Nanobody variants against a Streptococcus sanguinis NTP pyrophosphohydrolase

Target sequence: MTVKLISHTLIEKEGKYLLIKRSKIKRGLPNVYPSYWDIPGGSVEENELPREAALREAMEEVNQKILIDKIIHEDSQFDASKDTVFTRLVYAGRITEQRDIILVP

Starting nanobody (numbered sequentially, without an antibody scheme): QVQLQESGGGLVQPGGSLRLSCAASGSTSSIIVMGWYRQVPGKERELVATILTNGSTYFADSARGRFTISRGNAKNTVYLQMNNLKPEDTAVYYCWSLTLGRGAEETWGQGTQVTVSS

Predicted complex (target, then binder):
Amino acid sequence: MTVKLISHTLIEKEGKYLLIKRSKIKRGLPNVYPSYWDIPGGSVEENELPREAALREAMEEVNQKILIDKIIHEDSQFDASKDTVFTRLVYAGRITEQRDIILVP
Amino acid sequence: QVQLQESGGGLVQPGGSLRLSCAASGSTSSIIVMGWYRQVPGKERELVATILTNGSTYFADSARGRFTISRGNAKNTVYLQMNNLKPEDTAVYYCWSLTLGRGAEETWGQGTQVTVSS
Repeated sequence: MTVKLISHTLIEKEGKYLLIKRSKIKRGLPNVYPSYWDIPGGSVEENELPREAALREAMEEVNQKILIDKIIHEDSQFDASKDTVFTRLVYAGRITEQRDIILVP
Repeated sequence: QVQLQESGGGLVQPGGSLRLSCAASGSTSSIIVMGWYRQVPGKERELVATILTNGSTYFADSARGRFTISRGNAKNTVYLQMNNLKPEDTAVYYCWSLTLGRGAEETWGQGTQVTVSS
């Protein structure tokens, strides 16, 4: 059984919280929970800290440079099909400079 | 699933106060933010205030300094205290929440009317 970390950020911009629609394919493989709306985030990669992953995913997914303020939520769920416990770490983040929002599938 | 039920709306004179309540029920442990939006007919809903699970708050400019948002003892109820109300605050006020399950889901209450008029 494997444990993997997922980092997410809850980002507010101009009175709206940013959501993305999860792609069906990620890195050539089926994604977890495809076609659902989600907050920006993704897997913490090898040699990457959870806060670094949150920053990277915000830039990749919504084209935003953010500052992480506080952790606001944690949960875990076992995915039997992958024999893996996924632990989500959710941070509050705020935008540090004006950028257009670009949603990447 | 989460359900939201608002209360506390009504008619009030300019300068008056109202306190809105929102009670959440169902799978409430998955809620990461709750708050209030408002809508004037013909306009988009606009955010008024939110409160995160860690107690951090956000206020739109129109509400800052006049409104406060707080959480009840069981943290499933959120209150919007609205002071020094103006005719411009007249709107339908909606409780809103964001939950995390398989993805992120928004939940909306049915709305409560606030009317500020002499």

All structures and binding outcomes here are predictions drawn from modeled interfaces, and none is measured.

1. The edit I32→L in CDR1 increases predicted affinity over the starting design. I32 lies against target residues L10 and H73, whereas leucine keeps only H73, and the binder's Y58 loses its hydrogen bond to target E12. Leucine branches farther from the backbone and may fit more comfortably, but the contacts do not explain the gain. This variant becomes the baseline.

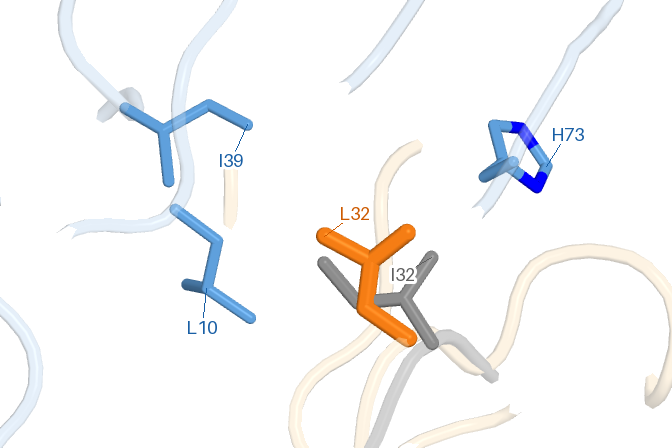
I32→L with target L10, I39 and H73, showing the old side chain in gray, the new one in orange and target residues in blue. Dashes in these pictures mark polar contacts in a single prediction; some don't hold up in repeat predictions, and the text doesn't count them.

2. Combining S29→L in CDR1, Y58→Q in CDR2 and A104→F in CDR3 gives a variant that scores far below the baseline. Position 29 loses its faint contact with target H73, and Q58 meets target E12 instead of E14 and G15. F104 retains alanine's backbone hydrogen bond to target W37 and contact with D38, and also reaches H8 and I39. The binder settles differently, and its L100 leaves target I39. The bulky ring may force this movement, although no edit is isolated. All three are dropped.

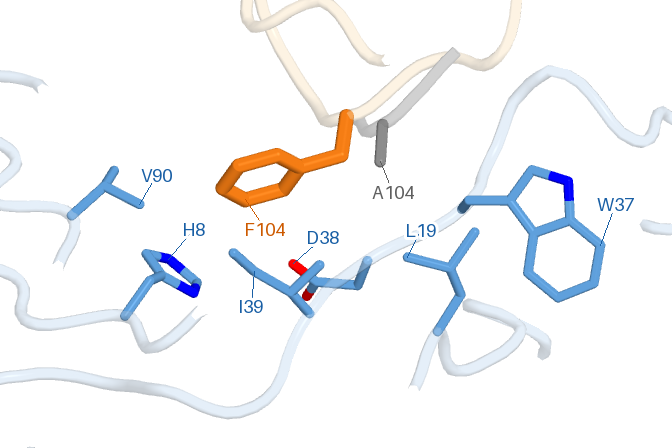
A104→F with target H8, L19, W37, D38, I39 and V90.

3. With S29→H and L32→F, both in CDR1, the nanobody is expected to be a much weaker binder. H29 finds no lasting partner, while F32 touches target H73 as leucine does. A salt bridge appears between framework E44 and target K16, but binder T53 and N54 both lose hold of target I72, and V33 leaves target Y17. The larger side chains may pry neighboring CDR2 off the target strand. The baseline is unchanged.

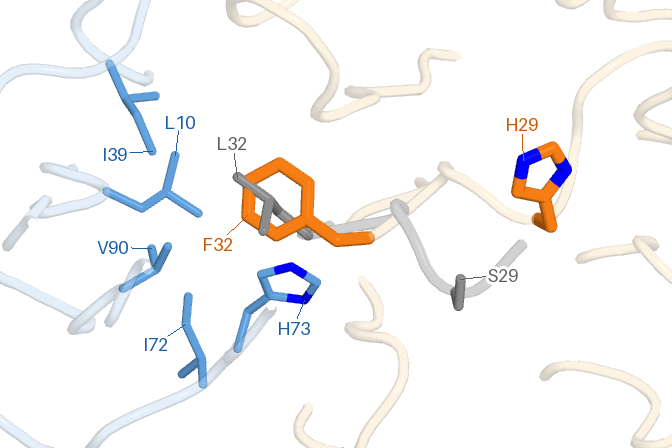
L32→F and S29→H with target L10, I39, I72, H73 and V90.

4. The pair N54→V in CDR2 and A104→V in CDR3 scores above the baseline. V54 keeps the contact with target I72 and adds K70, plausibly because a nonpolar side chain suits both isoleucine and the hydrocarbon stem of lysine. V104 preserves the backbone bond to target W37 and extends its side-chain contacts from D38 to L19, W37 and I39. Binder L98 also comes to rest against target Y17. Either edit could account for the gain, and both enter the baseline.

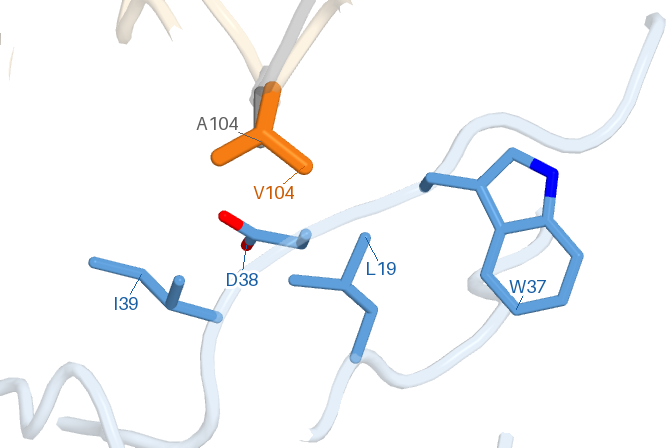
A104→V with target L19, W37, D38 and I39.

5. When T53→N and S56→N in CDR2 are joined by V104→I in CDR3, predicted affinity increases. N53 makes the same hydrogen bond to the backbone of target I72 as threonine. S56 only grazes target K70, but the longer asparagine, whose amide can both donate and accept, hydrogen-bonds to D69 and K70. I104 keeps the backbone bond to target W37 and contacts with L19, D38 and I39, though it no longer rests against W37. The N56 bonds are a plausible but unisolated cause, and all three edits carry forward.

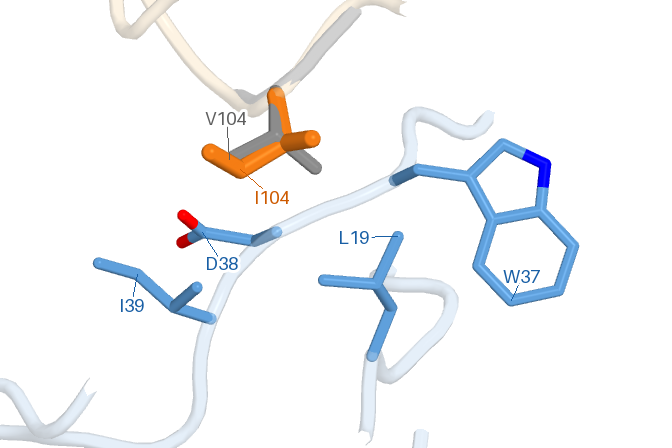
V104→I with target L19, W37, D38 and I39.

6. Y58→M in CDR2 is expected to make a weaker binder than the baseline. Tyrosine covers target loop residues E14 and G15, while methionine touches E12, G15 and Y17. Binder T50 gains a hydrogen bond to target Y17, but binder L47 loses target G15 and L98 loses Y17. A flat, rigid ring may suit this loop better than a flexible chain. Y58 is retained.

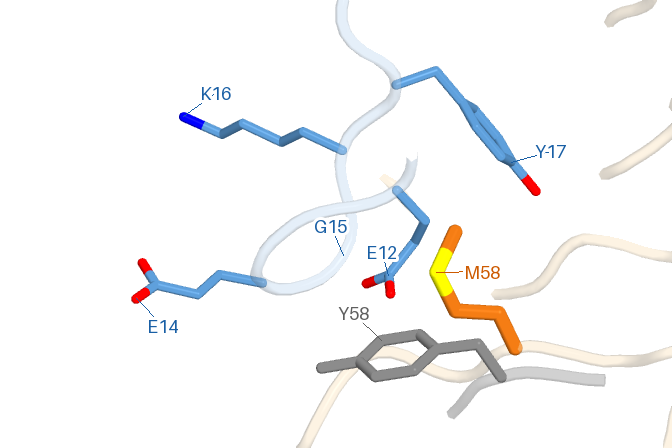
Y58→M with target E12, E14, G15, K16 and Y17.

7. After T50→P at the start of CDR2, predicted affinity decreases sharply. Threonine only brushes target G15 and Y17, and proline has just a faint contact with Y17. The larger changes lie nearby, where binder L52 leaves target Y17 and N56 loses its bond to target D69. Proline restricts the backbone and lacks an amide hydrogen, so it may distort the strand supporting CDR2. The edit is discarded.

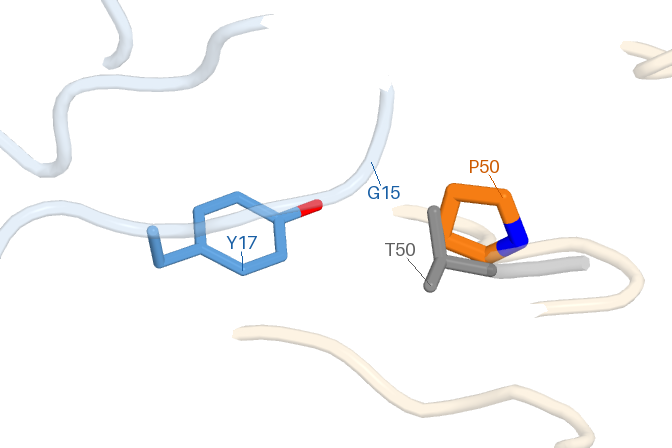
T50→P with target G15 and Y17.

8. A variant carrying L32→N in CDR1 with V54→T and N56→I in CDR2 scores far below the baseline. In this baseline, L32 touches target L10 as well as H73, whereas N32 gives up L10 and hydrogen-bonds to the I72 backbone. T54 keeps valine's contacts with target K70 and I72. I56 cannot form the side-chain bonds to target D69 and K70, and only skims D69 and A92. The binder repositions, with its L52 and L98 leaving target Y17. Polarity may now be misplaced at both 32 and 56, though their effects cannot be separated. None of the edits is kept.

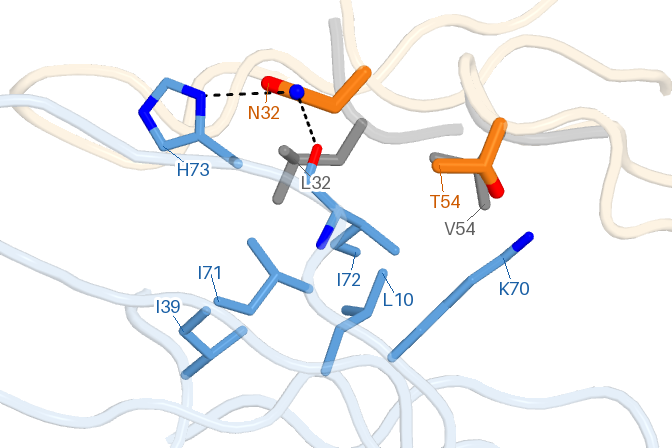
V54→T and L32→N with target L10, I39, K70, I71, I72 and H73.

9. Together, T50→M in CDR2 and G101→W in CDR3 greatly decrease predicted affinity. M50 presses against target G15 and Y17, which threonine hardly reaches, but binder L52 loses Y17, as it does with P50. W101 preserves glycine's backbone hydrogen bond to target R88 and gains nothing from its ring. Methionine may displace L52, or tryptophan may strain CDR3. The baseline stands.

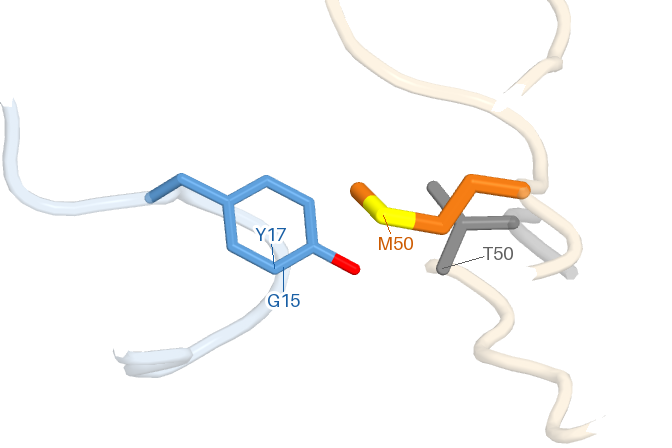
T50→M with target G15 and Y17.

10. The edits L52→Y in CDR2 and G103→S in CDR3 yield what is expected to be a far weaker binder. L52 lies against target Y17, whereas the larger tyrosine meets I72 and A92 instead. S103 contacts target Y36, where glycine only grazes Y36, W37 and D38. Framework Y37 gains a hydrogen bond to the target G15 backbone. Losing leucine's contact with Y17 may be costly, as may losing glycine's flexibility beside the backbone bond at binder 104. Neither edit carries forward.

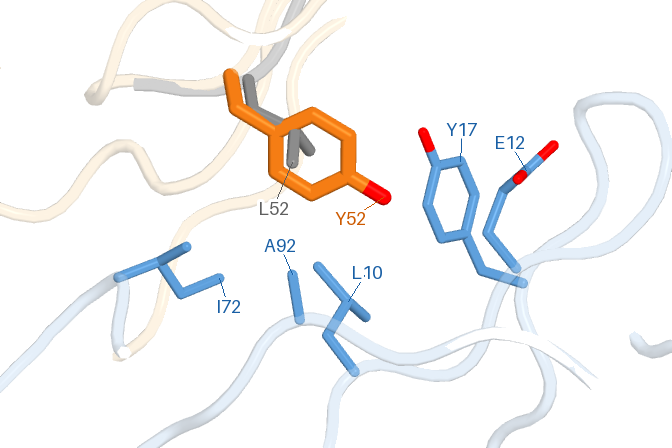
L52→Y with target L10, E12, Y17, I72 and A92.

11. With L32→M in CDR1, N53→L in CDR2 and G103→D in CDR3, the variant scores far below the baseline. M32 keeps target L10 but loses H73. Leucine at 53 has no polar group to replace asparagine's, and the bond to the target I72 backbone disappears, as does that between binder N56 and target K70. D103 touches target Y36 and brings negative charge near D38. A loosened CDR2 is one possible cause among several, and the baseline remains.

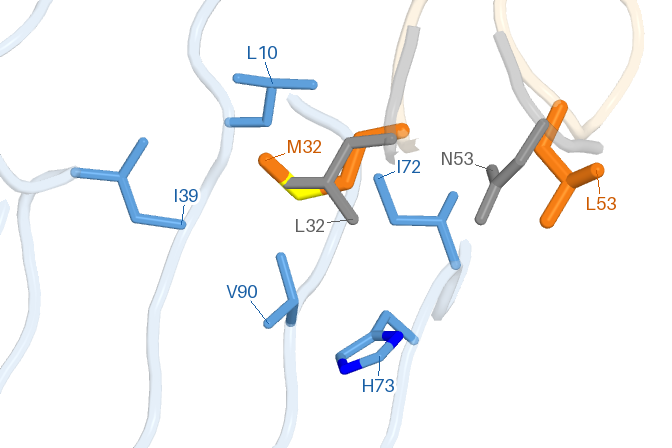
L32→M and N53→L with target L10, I39, I72, H73 and V90.

12. Introducing L32→F in CDR1 alongside V54→L and N56→D in CDR2 decreases predicted affinity greatly. The baseline residues contact target L10 and H73, K70 and I72, and D69 and K70, respectively. The variant cannot be placed reliably on the target, so its contacts are unknown. Crowding by the larger side chains, or repulsion between D56 and target D69, is conceivable. These edits are set aside.

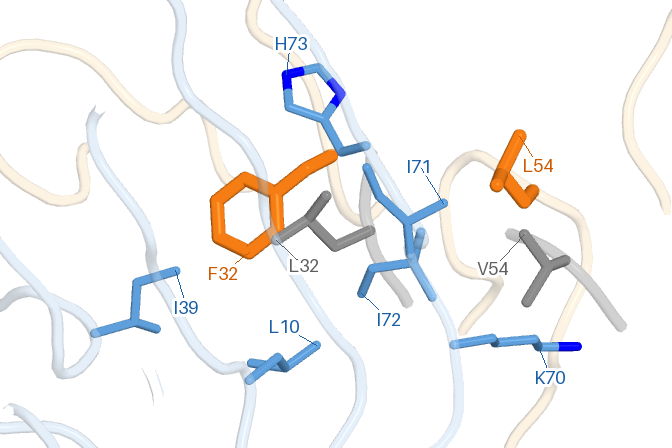
L32→F and V54→L with target L10, I39, K70, I71, I72 and H73.

13. L98→T in CDR3 scores below the baseline. Leucine rests against target Y17, while the shorter, more polar threonine holds no consistent contact. Binder R102 picks up target Y36, apparently without making up the loss. This single edit suggests that position 98 needs enough nonpolar reach to meet the target, and leucine stays.

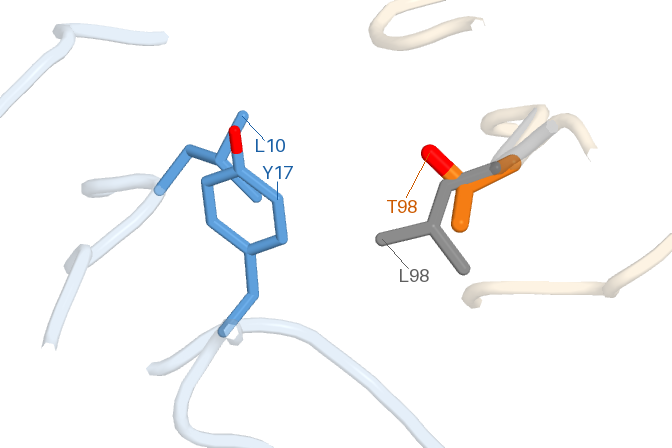
L98→T with target L10 and Y17.

14. Restoring the original CDR3 alanine through I104→A leaves predicted affinity about the same. A104 loses target L19 and I39 but retains D38 and the backbone bond to W37. Binder L98 moves from target Y17 to L19, and T50 hydrogen-bonds to Y17, which may compensate. The larger side chain thus seems dispensable here, suggesting that the gains in variants 4 and 5 owe more to CDR2. The baseline keeps I104.

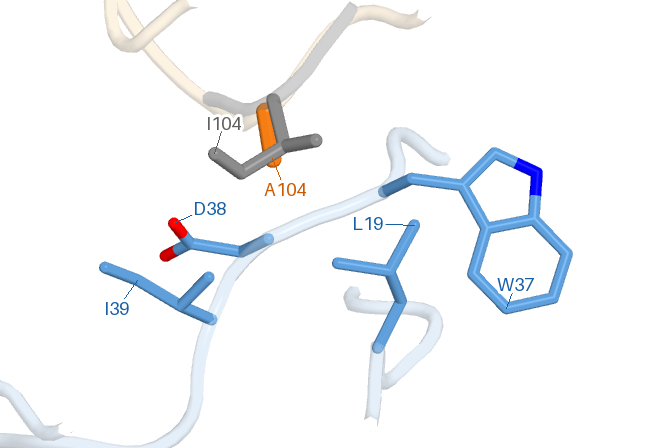
I104→A with target L19, W37, D38 and I39.

15. The CDR3 charge reversal R102→E scores level with the baseline. Arginine lies against target K24 despite their shared positive charge, and glutamate forms a salt bridge with it. The better charge match brings no clear predicted benefit, perhaps because water competes for these flexible charged groups. R102 is kept.

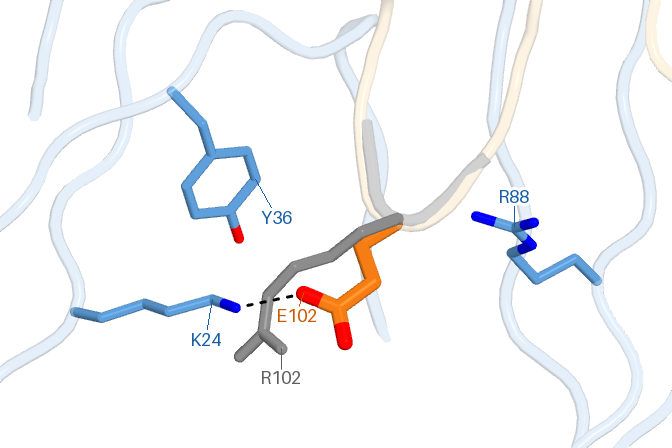
R102→E with target K24, Y36 and R88.

16. With G101→S in CDR3, the nanobody is expected to bind about as well as the baseline. The hydrogen bond to target R88 comes from the backbone and survives, as it does with tryptophan. Binder R102 gains target Y36, and I104 trades target I39 for W37. A small side chain appears tolerated but offers no advantage, so glycine remains.

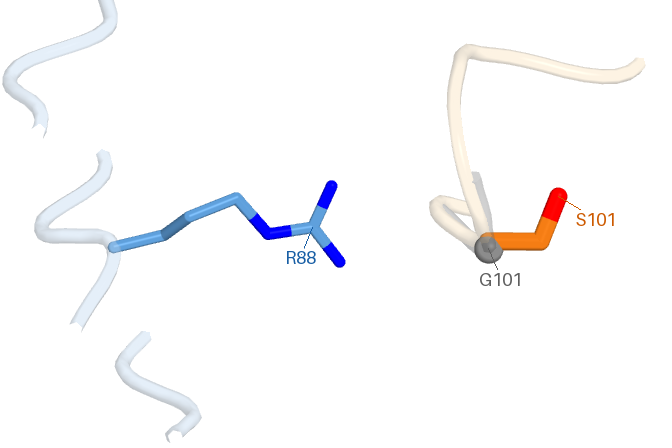
G101→S with target R88.

The best design is variant 5, which differs from the start by I32→L, T53→N, N54→V, S56→N and A104→I. It is expected to be a much stronger binder than the starting nanobody, and its interface is modeled with confidence.

Final sequence: QVQLQESGGGLVQPGGSLRLSCAASGSTSSILVMGWYRQVPGKERELVATILNVGNTYFADSARGRFTISRGNAKNTVYLQMNNLKPEDTAVYYCWSLTLGRGIEETWGQGTQVTVSS

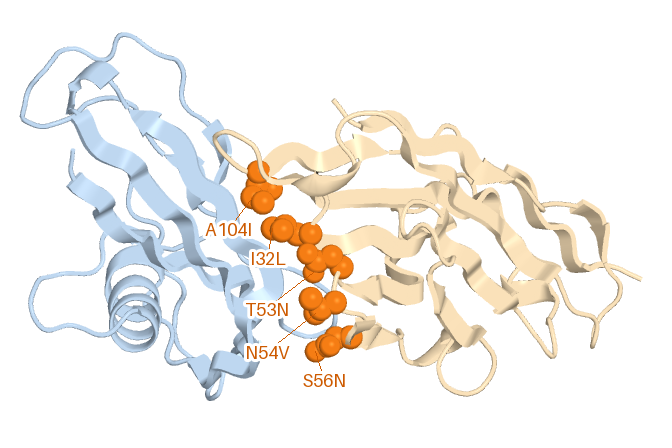
The final complex, with the target in pale blue, the binder in pale orange and side chains that differ from the start as orange spheres.

Along the target strand from D69 to H73, the predictions favor alternating nonpolar and polar binder residues: leucine at 32 against H73 and nearby L10, a hydrogen-bonding side chain at 53 for the I72 backbone, valine at 54 against K70 and I72, and neutral asparagine at 56 for D69 and K70. Only the preference for leucine over isoleucine at 32 is isolated, and the rest comes from combined edits.

Around target Y17, the modeled interface relies on binder V33, L52, W96 and L98, with L47 and Y58 covering the adjacent E14–G15 loop. Single edits favor leucine over threonine at 98, tyrosine over methionine at 58 and threonine over proline at 50. CDR3 adds backbone bonds from 101 to target R88 and from 104 to target W37, with room for glycine or serine at 101, either charge at 102, and alanine or isoleucine at 104.

The predictions most clearly disfavor proline at 50. Less certainly, they argue against introducing aromatic bulk at 32, 52, 101 or 104, removing hydrogen bonds at 53 or 56, and replacing G103, since each appears only in combinations that score far below the baseline.